Nanobody replacements against a DUF1508 protein

The target is a DUF1508 domain-containing protein from Gammaproteobacteria.

Target sequence: MSRFELNKSDDGKFNFSLKGDNGETLLVNSKPYFSKGSAMSDISSIRNNCEYEDRYERKEANGKYFFNLQAANHAVLGVSEEYPNEQMLEDAIALAKSQGTTGDIQASA

Starting nanobody, numbered sequentially along the chain: QVQLQESGGGLVQAGGSLRLSCAASGYISSDATMGWYRQAPGKEREFVAAIYGDGSTDYADSVKGRFTISRDNAKNTVYLQMNSLKPEDTAVYYCAAWQYLYPYKSYWGQGTQVTVSS

Modelled complex:
Amino acid sequence: MSRFELNKSDDGKFNFSLKGDNGETLLVNSKPYFSKGSAMSDISSIRNNCEYEDRYERKEANGKYFFNLQAANHAVLGVSEEYPNEQMLEDAIALAKSQGTTGDIQASA
Amino acid sequence: QVQLQESGGGLVQAGGSLRLSCAASGYISSDATMGWYRQAPGKEREFVAAIYGDGSTDYADSVKGRFTISRDNAKNTVYLQMNSLKPEDTAVYYCAAWQYLYPYKSYWGQGTQVTVSS
Repeated sequence: MSRFELNKSDDGKFNFSLKGDNGETLLVNSKPYFSKGSAMSDISSIRNNCEYEDRYERKEANGKYFFNLQAANHAVLGVSEEYPNEQMLEDAIALAKSQGTTGDIQASA
Repeated sequence: QVQLQESGGGLVQAGGSLRLSCAASGYISSDATMGWYRQAPGKEREFVAAIYGDGSTDYADSVKGRFTISRDNAKNTVYLQMNSLKPEDTAVYYCAAWQYLYPYKSYWGQGTQVTVSS
């Protein structure tokens, strides 16, 4: 079952990740959060944006591939891991589109 | 690359007000998060306030209702309006910024002293 995991780190900041059905990390936060509510707000935005192809920005650096997921106004909502080739990048985008709408949040804070 | 410079600190009587400014040189995205931390003598640096790219804000409980963070993206500047100041607010105030450049980068100012006399 895909889910968001929301954690508070030792420095007091909140972090999230989107975990796919097989436990793979599809997205992580692209900025610090100083409250649980601010992190939850961006998780909600991910659910509302992740189905749409035009919200994905594909990037390449140093032979590695990654993407960020954006809101309609181009604000970055989350970022992917690095993938070694374009096929793995496209597979990850497809998973984010289908599994990023999950309502399941596992909070440890 | 990016440098942050605080201004507006000083000496003020308890109950008074100050407005801190932090100007960024170099590129800061309108999507970046900016904020303020403070450090009193002999204490750890603590979070004060943050403003996100969408304009939403977070505050430490100790300053809620008294401090207001705002930003002017055209001037590349973030502000901290501090009202109803208490001696406990005495600290060096540091401006900070976080923006995504893969991975995200953090930037810190040099600090400005705020002293609240009783």

All structures and outcomes here come from computer prediction, and none is measured in an experiment.

1. What do D58E, Y100N and Y102V do to the starting binder, our first reference? Its Asp58 hydrogen-bonds to target Ser35 and Ser38, Tyr100 touches target Val79, and Tyr102 meets target Phe66 and Glu82. The set is computed to be strongly unfavorable. Glu58 keeps the serine bonds, but Asn100 and Val102 only graze the target, so lost CDR3 packing is a likely cause.

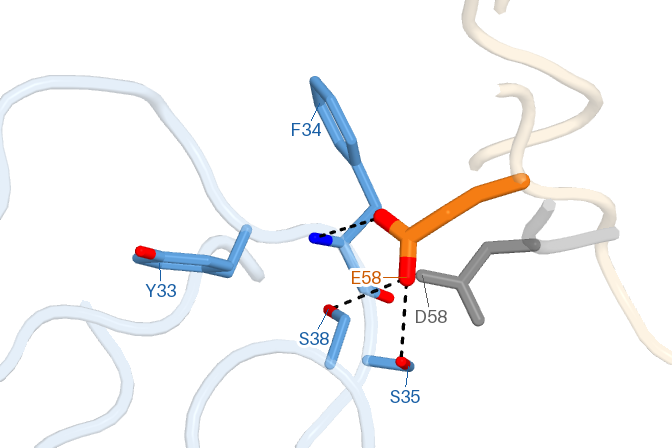
D58E beside target Phe34, Ser35 and Ser38, with the old side chain gray, the new one orange and the target blue. Dashes in these pictures mark polar contacts in a single prediction; some don't hold up in repeat predictions, and the text doesn't count them.

2. What about Y100T with P103R? Binder Tyr100 rests on target Val79, while Pro103 has no lasting contact. This pair is computed to be favorable and becomes the reference. Thr100 meets target Val76, and Arg103 lies against target Val28 and Val79, forming a salt bridge with Glu81. Arginine's long stem and charged tip plausibly suit this greasy patch with an acidic neighbor, though either replacement could be responsible.

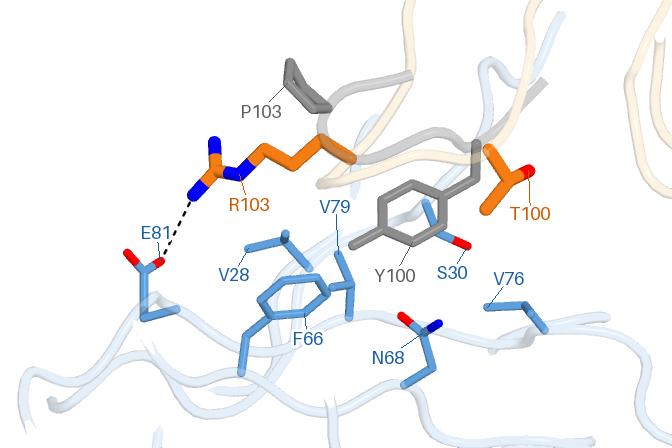
Y100T and P103R near target Val28, Val76, Val79 and Glu81.

3. How do T33V, Y52T and Y104R fare? Binder Thr33 touches target Pro32, Tyr52 contacts target Lys31, Phe34 and Ser38, and Tyr104 covers target Ser30 to Pro32. They are computed to be highly unfavorable, and no reliable complex emerges. Removing both aromatic rings may leave this target loop poorly covered.

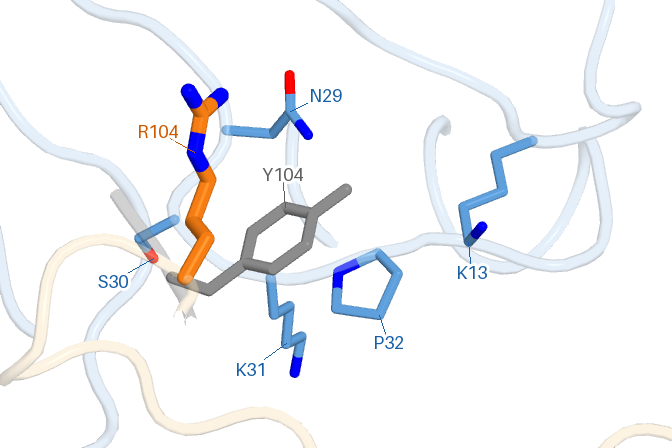
Y104R, overlaid on the reference pose, near target Ser30, Lys31 and Pro32.

4. What follows from Y52T with D58W? Both binder residues touch target Phe34, with Tyr52 bonding to its backbone and Asp58 to the nearby serines. The result is computed to be very unfavorable. The placement is uncertain, but threonine is probably too short for tyrosine's bond, and tryptophan cannot accept hydrogen bonds as aspartate does.

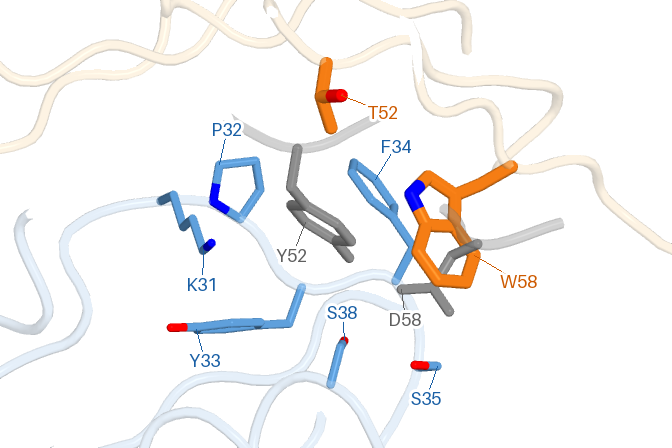
D58W and Y52T around target Phe34, Ser35 and Ser38.

5. Can lysines serve, in Y52K and R103K? Binder Tyr52 lies against target Lys31 and Phe34, and Arg103 pairs with target Glu81. The combination is computed to be strongly unfavorable, with no trustworthy pose. Lys103 preserves the charge, so suspicion falls more on Lys52, which trades a ring for a positive charge near target Lys31.

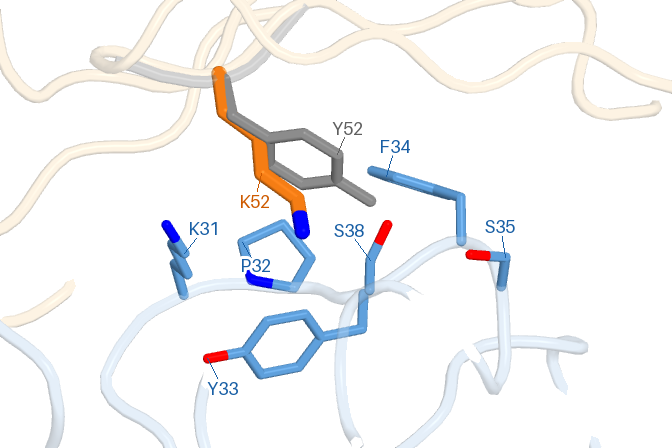
Y52K, overlaid on the reference pose, near target Lys31 and Phe34.

6. What is the effect of D31S and Y104N? Binder Asp31 only brushes target Ala75 and Val76, whereas Tyr104 packs against target Ser30 to Pro32. It is computed to be sharply unfavorable, and the binder finds no clear position. Polar asparagine may be a poor partner for the target's proline ring.

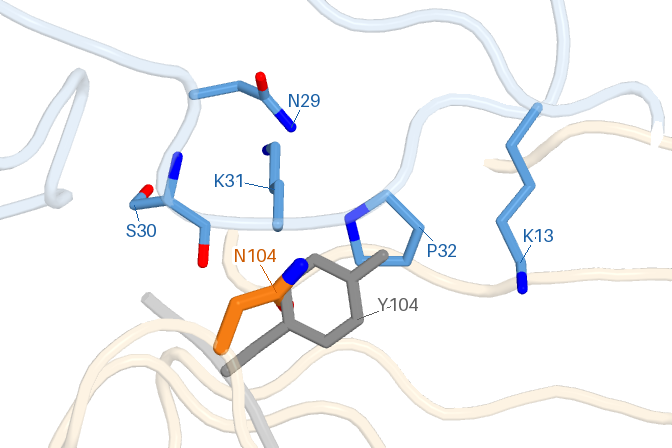
Y104N beside target Ser30, Lys31 and Pro32.

7. Where do T33I, Y102E and Y104R lead? Binder Thr33 and Tyr104 share target Pro32, while Tyr102 contacts target Phe66, Val79 and Glu82. To a design computed to be very unfavorable. Its geometry is unresolved, but Glu102 could be repelled by target Glu82, and Arg104 by target Lys31.

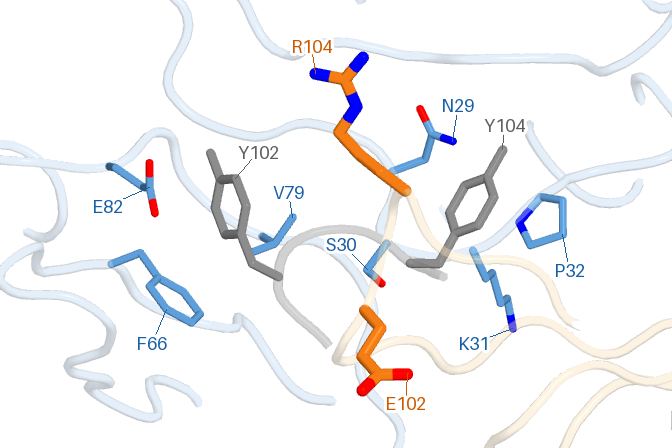
Y104R and Y102E, overlaid on the reference pose, near target Lys31, Phe66 and Glu82.

8. What does methionine do in T33M, A50M and R103M? The original binder residues touch target Pro32, Phe34 and Glu81, respectively. The trio is computed to be highly unfavorable and yields no dependable structure. Met103 cannot form a salt bridge, and Met50 may crowd target Phe34.

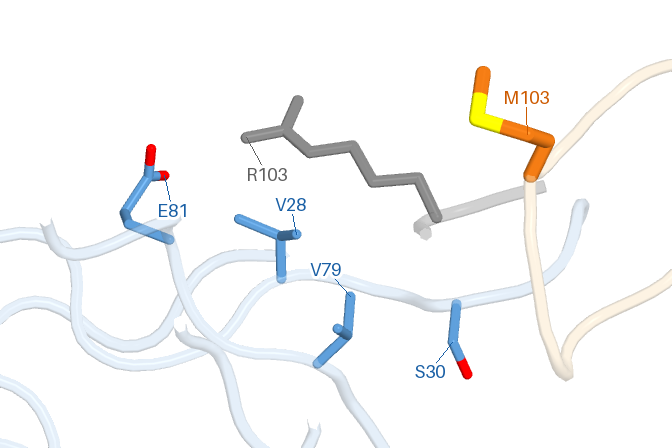
R103M, overlaid on the reference pose, near target Val28, Val79 and Glu81.

9. How does D31N combine with Y104R? Binder Asp31 is at the fringe, by target Ala75 and Val76, and Tyr104 lies over target Ser30 to Pro32. Together they are computed to be strongly unfavorable, again without a clear pose. Since position 31 contributes little contact, arginine near target Lys31 is the likelier problem.

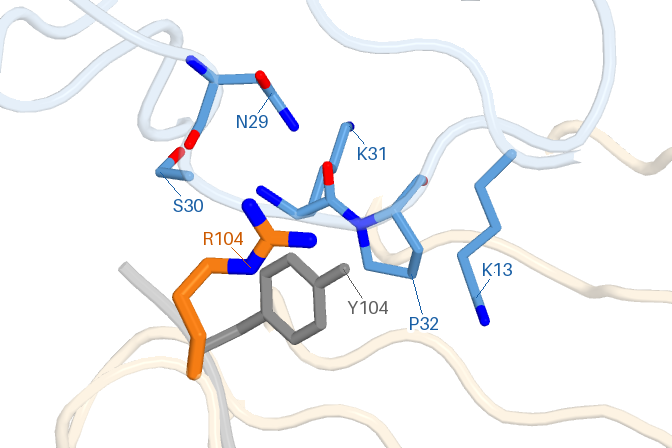
Y104R, overlaid on the reference pose, beside target Lys31 and Pro32.

10. What happens with R103Q and Y104L? Binder Arg103 spans target Val28, Val79 and Glu81, and Tyr104 covers target Ser30 to Pro32. The change is computed to be very unfavorable. Leu104 keeps its partners, but Gln103 makes no stable contact, and binder Tyr102 loses its packing against target Val79 and Glu82. Arginine may have been steadying this part of CDR3.

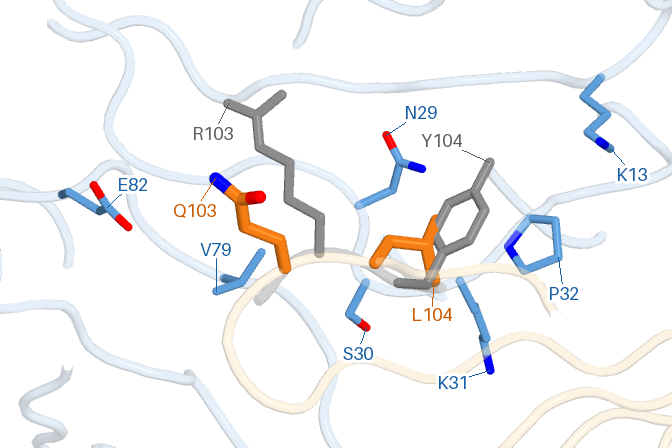
Y104L and R103Q near target Lys31, Pro32 and Val79.

11. What if one aromatic replaces another, in Y52F and W98Y? Binder Tyr52 bonds to the backbone of target Phe34, and Trp98 presses against target Pro32 and Phe34. This is computed to be sharply unfavorable, leaving the docking uncertain. Tyrosine's hydroxyl, tryptophan's broader ring, or both may be needed.

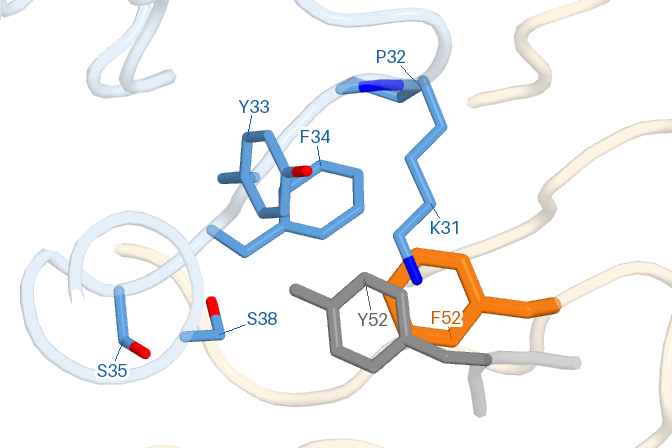
Y52F beside target Tyr33, Phe34 and Ser38.

12. What comes of D31V, A50L and Y52D? Binder Asp31 skims target Ala75 and Val76, while Ala50 and Tyr52 both contact target Phe34. The outcome is computed to be highly unfavorable, with no convincing complex. Extra bulk at 50 and a charge in place of the ring at 52 could both spoil the phenylalanine's pocket.

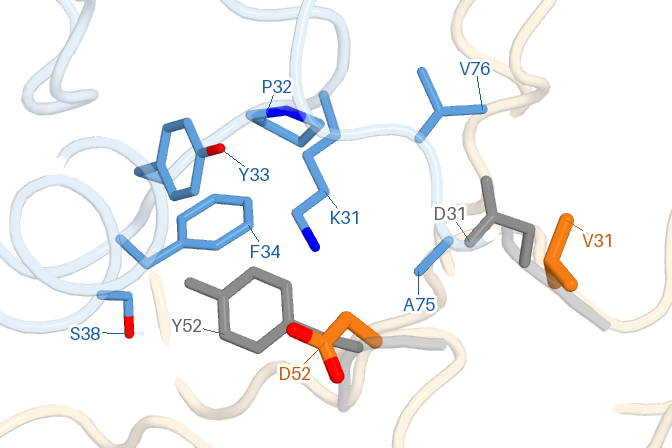
Y52D and D31V, overlaid on the reference pose, near target Phe34, Ala75 and Val76.

13. How about D58Y with Y102F? Binder Asp58 hydrogen-bonds to target Ser35 and Ser38, and Tyr102 to the backbone of target Ser80. The pair is computed to be strongly unfavorable. Both new rings touch the target, but those bonds disappear, as does the one from binder Tyr52 to target Phe34. Packing apparently cannot substitute for this polar network.

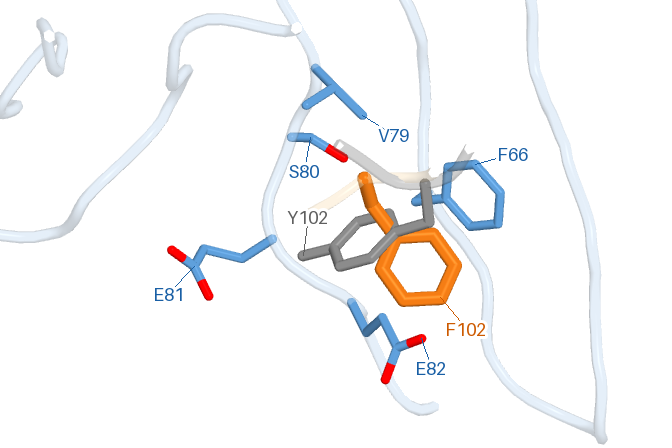
Y102F near target Phe66, Val79, Ser80 and Glu82.

14. What do D31F, D58E and Y102W bring? Binder Asp31 grazes target Ala75 and Val76, Asp58 bonds to the target serines, and Tyr102 contacts target Phe66, Val79 and Glu82. A result computed to be very unfavorable. Phe31 reaches target His74 and Ala75, Glu58 keeps its bonds, and Trp102 trades target Val79 for Glu81. These contacts do not explain so large a drop.

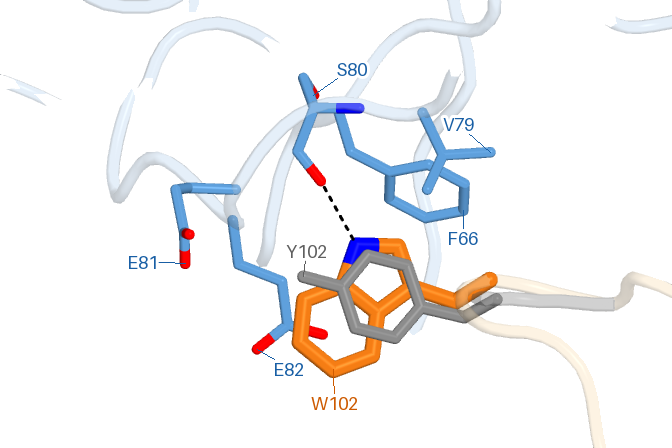
Y102W near target Phe66, Val79 and Glu81.

15. How does CDR3 respond to Y102I, R103G and Y104H? These binder positions meet target Phe66 and Val79, Glu81, and Ser30 to Pro32, respectively. The set is computed to be highly unfavorable. Ile102 packs without hydrogen bonds, Gly103 loses contact, and His104 shifts from target Pro32 to Asn29. The missing salt bridge and glycine's flexibility may both contribute.

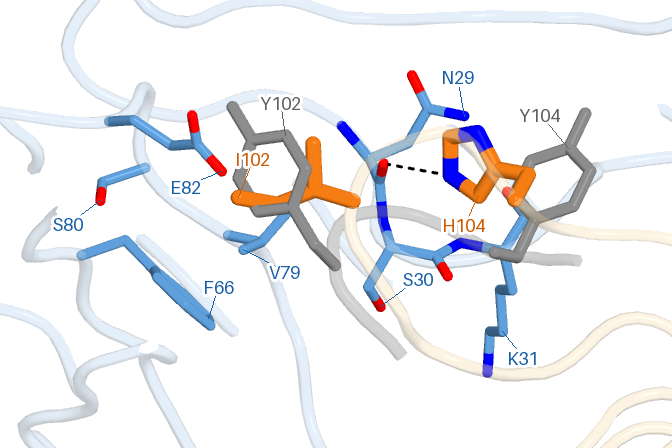
Y104H and Y102I near target Asn29, Lys31, Phe66 and Val79.

16. What do D58Q and W98V do? Binder Asp58 bonds to target Ser35 and Ser38, while Trp98 lies against target Pro32 and Phe34. They are computed to be sharply unfavorable, and no settled pose results. Valine probably leaves a gap beside the phenylalanine, and neutral glutamine may hold the serines less well.

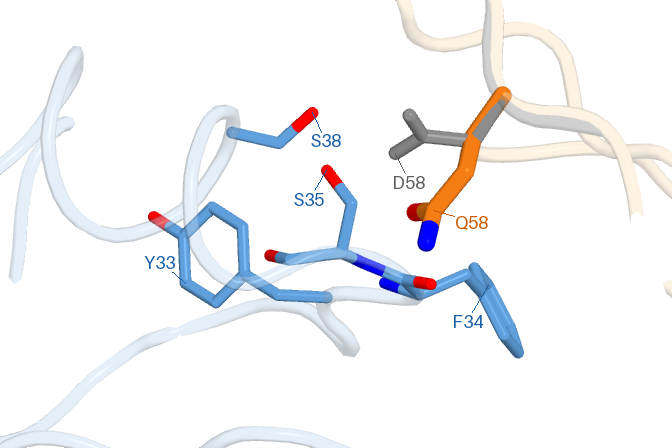
D58Q, overlaid on the reference pose, near target Phe34, Ser35 and Ser38.

17. What follows from L101T, Y104P and S106A? Binder Leu101 and Ser106 have no persistent contacts, and Tyr104 covers target Ser30 to Pro32. The combination is computed to be favorable and is the new reference. Pro104 keeps those partners, Thr101 makes a backbone-to-backbone hydrogen bond with target Ser30, and Ala106 stays clear. Binder Tyr102 moves from target Phe66 toward Val28. Proline may stiffen CDR3 in a shape that permits the new bond, but no replacement is tested alone.

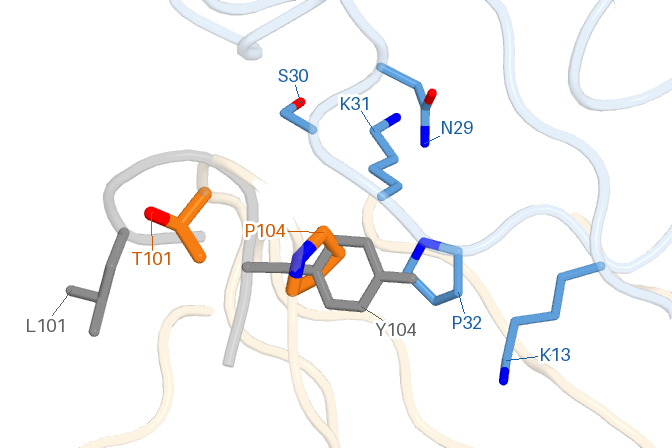
Y104P and L101T beside target Ser30, Lys31 and Pro32.

18. How do D58I and Y102W compare? Binder Asp58 bonds to target Ser35 and Ser38, and Tyr102 now rests on target Val28, Val79 and Glu81. The pair is computed to be strongly unfavorable. Trp102 keeps those neighbors, but Ile58 cannot bond to the serines, and binder Tyr52 loses its bond to target Phe34. The damage probably centers on CDR2.

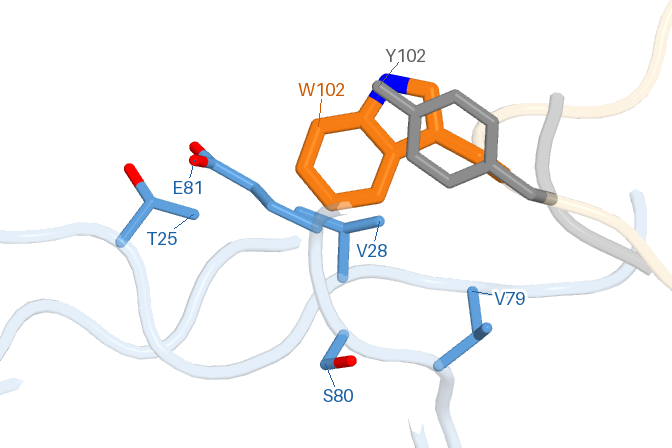
Y102W near target Val28, Val79, Ser80 and Glu81.

19. What about A50L, T100S and Y102A? Binder Ala50 touches target Phe34, Thr100 meets target Ser30 and Val76, and Tyr102 covers target Val28 and Val79. These replacements are computed to be very unfavorable, with no reliable placement. Leucine may overfill the pocket while the smaller residues leave the target's valines uncovered.

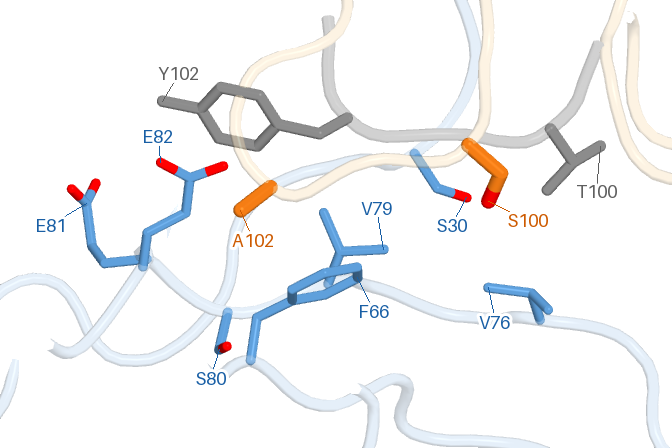
Y102A and T100S, near target Ser30, Val76 and Val79.

The best design comes from trial 17 and carries Y100T, L101T, P103R, Y104P and S106A. It is computed to be far more favorable than the start, with a confidently predicted interface.

Final nanobody: QVQLQESGGGLVQAGGSLRLSCAASGYISSDATMGWYRQAPGKEREFVAAIYGDGSTDYADSVKGRFTISRDNAKNTVYLQMNSLKPEDTAVYYCAAWQTTYRPKAYWGQGTQVTVSS

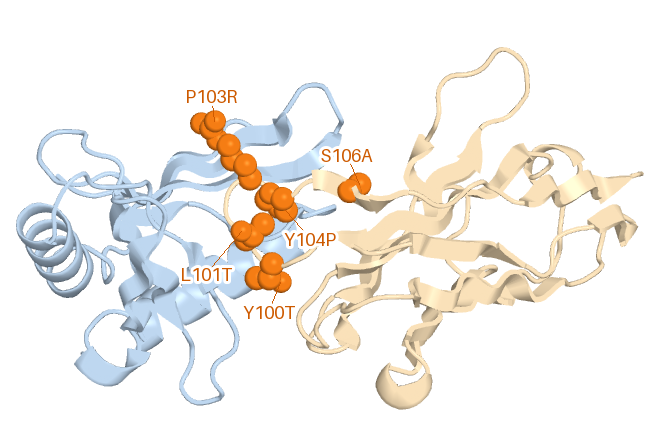
The final complex, with the target pale blue, the binder pale orange and the side chains that differ from the start as orange spheres.

The predictions favor enclosing target Phe34 with binder Tyr37, Phe47, Tyr52 and Trp98, leaving a small alanine at 50. Beside this pocket, they favor tyrosine's hydroxyl at 52 for the target backbone and aspartate at 58 for target Ser35 and Ser38.

In CDR3, they favor threonines at 100 and 101 by target Ser30, tyrosine at 102 over target Val28 and Val79, and proline at 104 against target Ser30 to Pro32. Arginine is the preferred residue at 103, although its salt bridge is not a steady feature of the final model.

They disfavor bulk at binder position 50, smaller side chains at 52, 98 or 102, hydrophobic residues at 58, and positive charge near target Lys31. Because every trial combines replacements, each single-position preference remains an inference.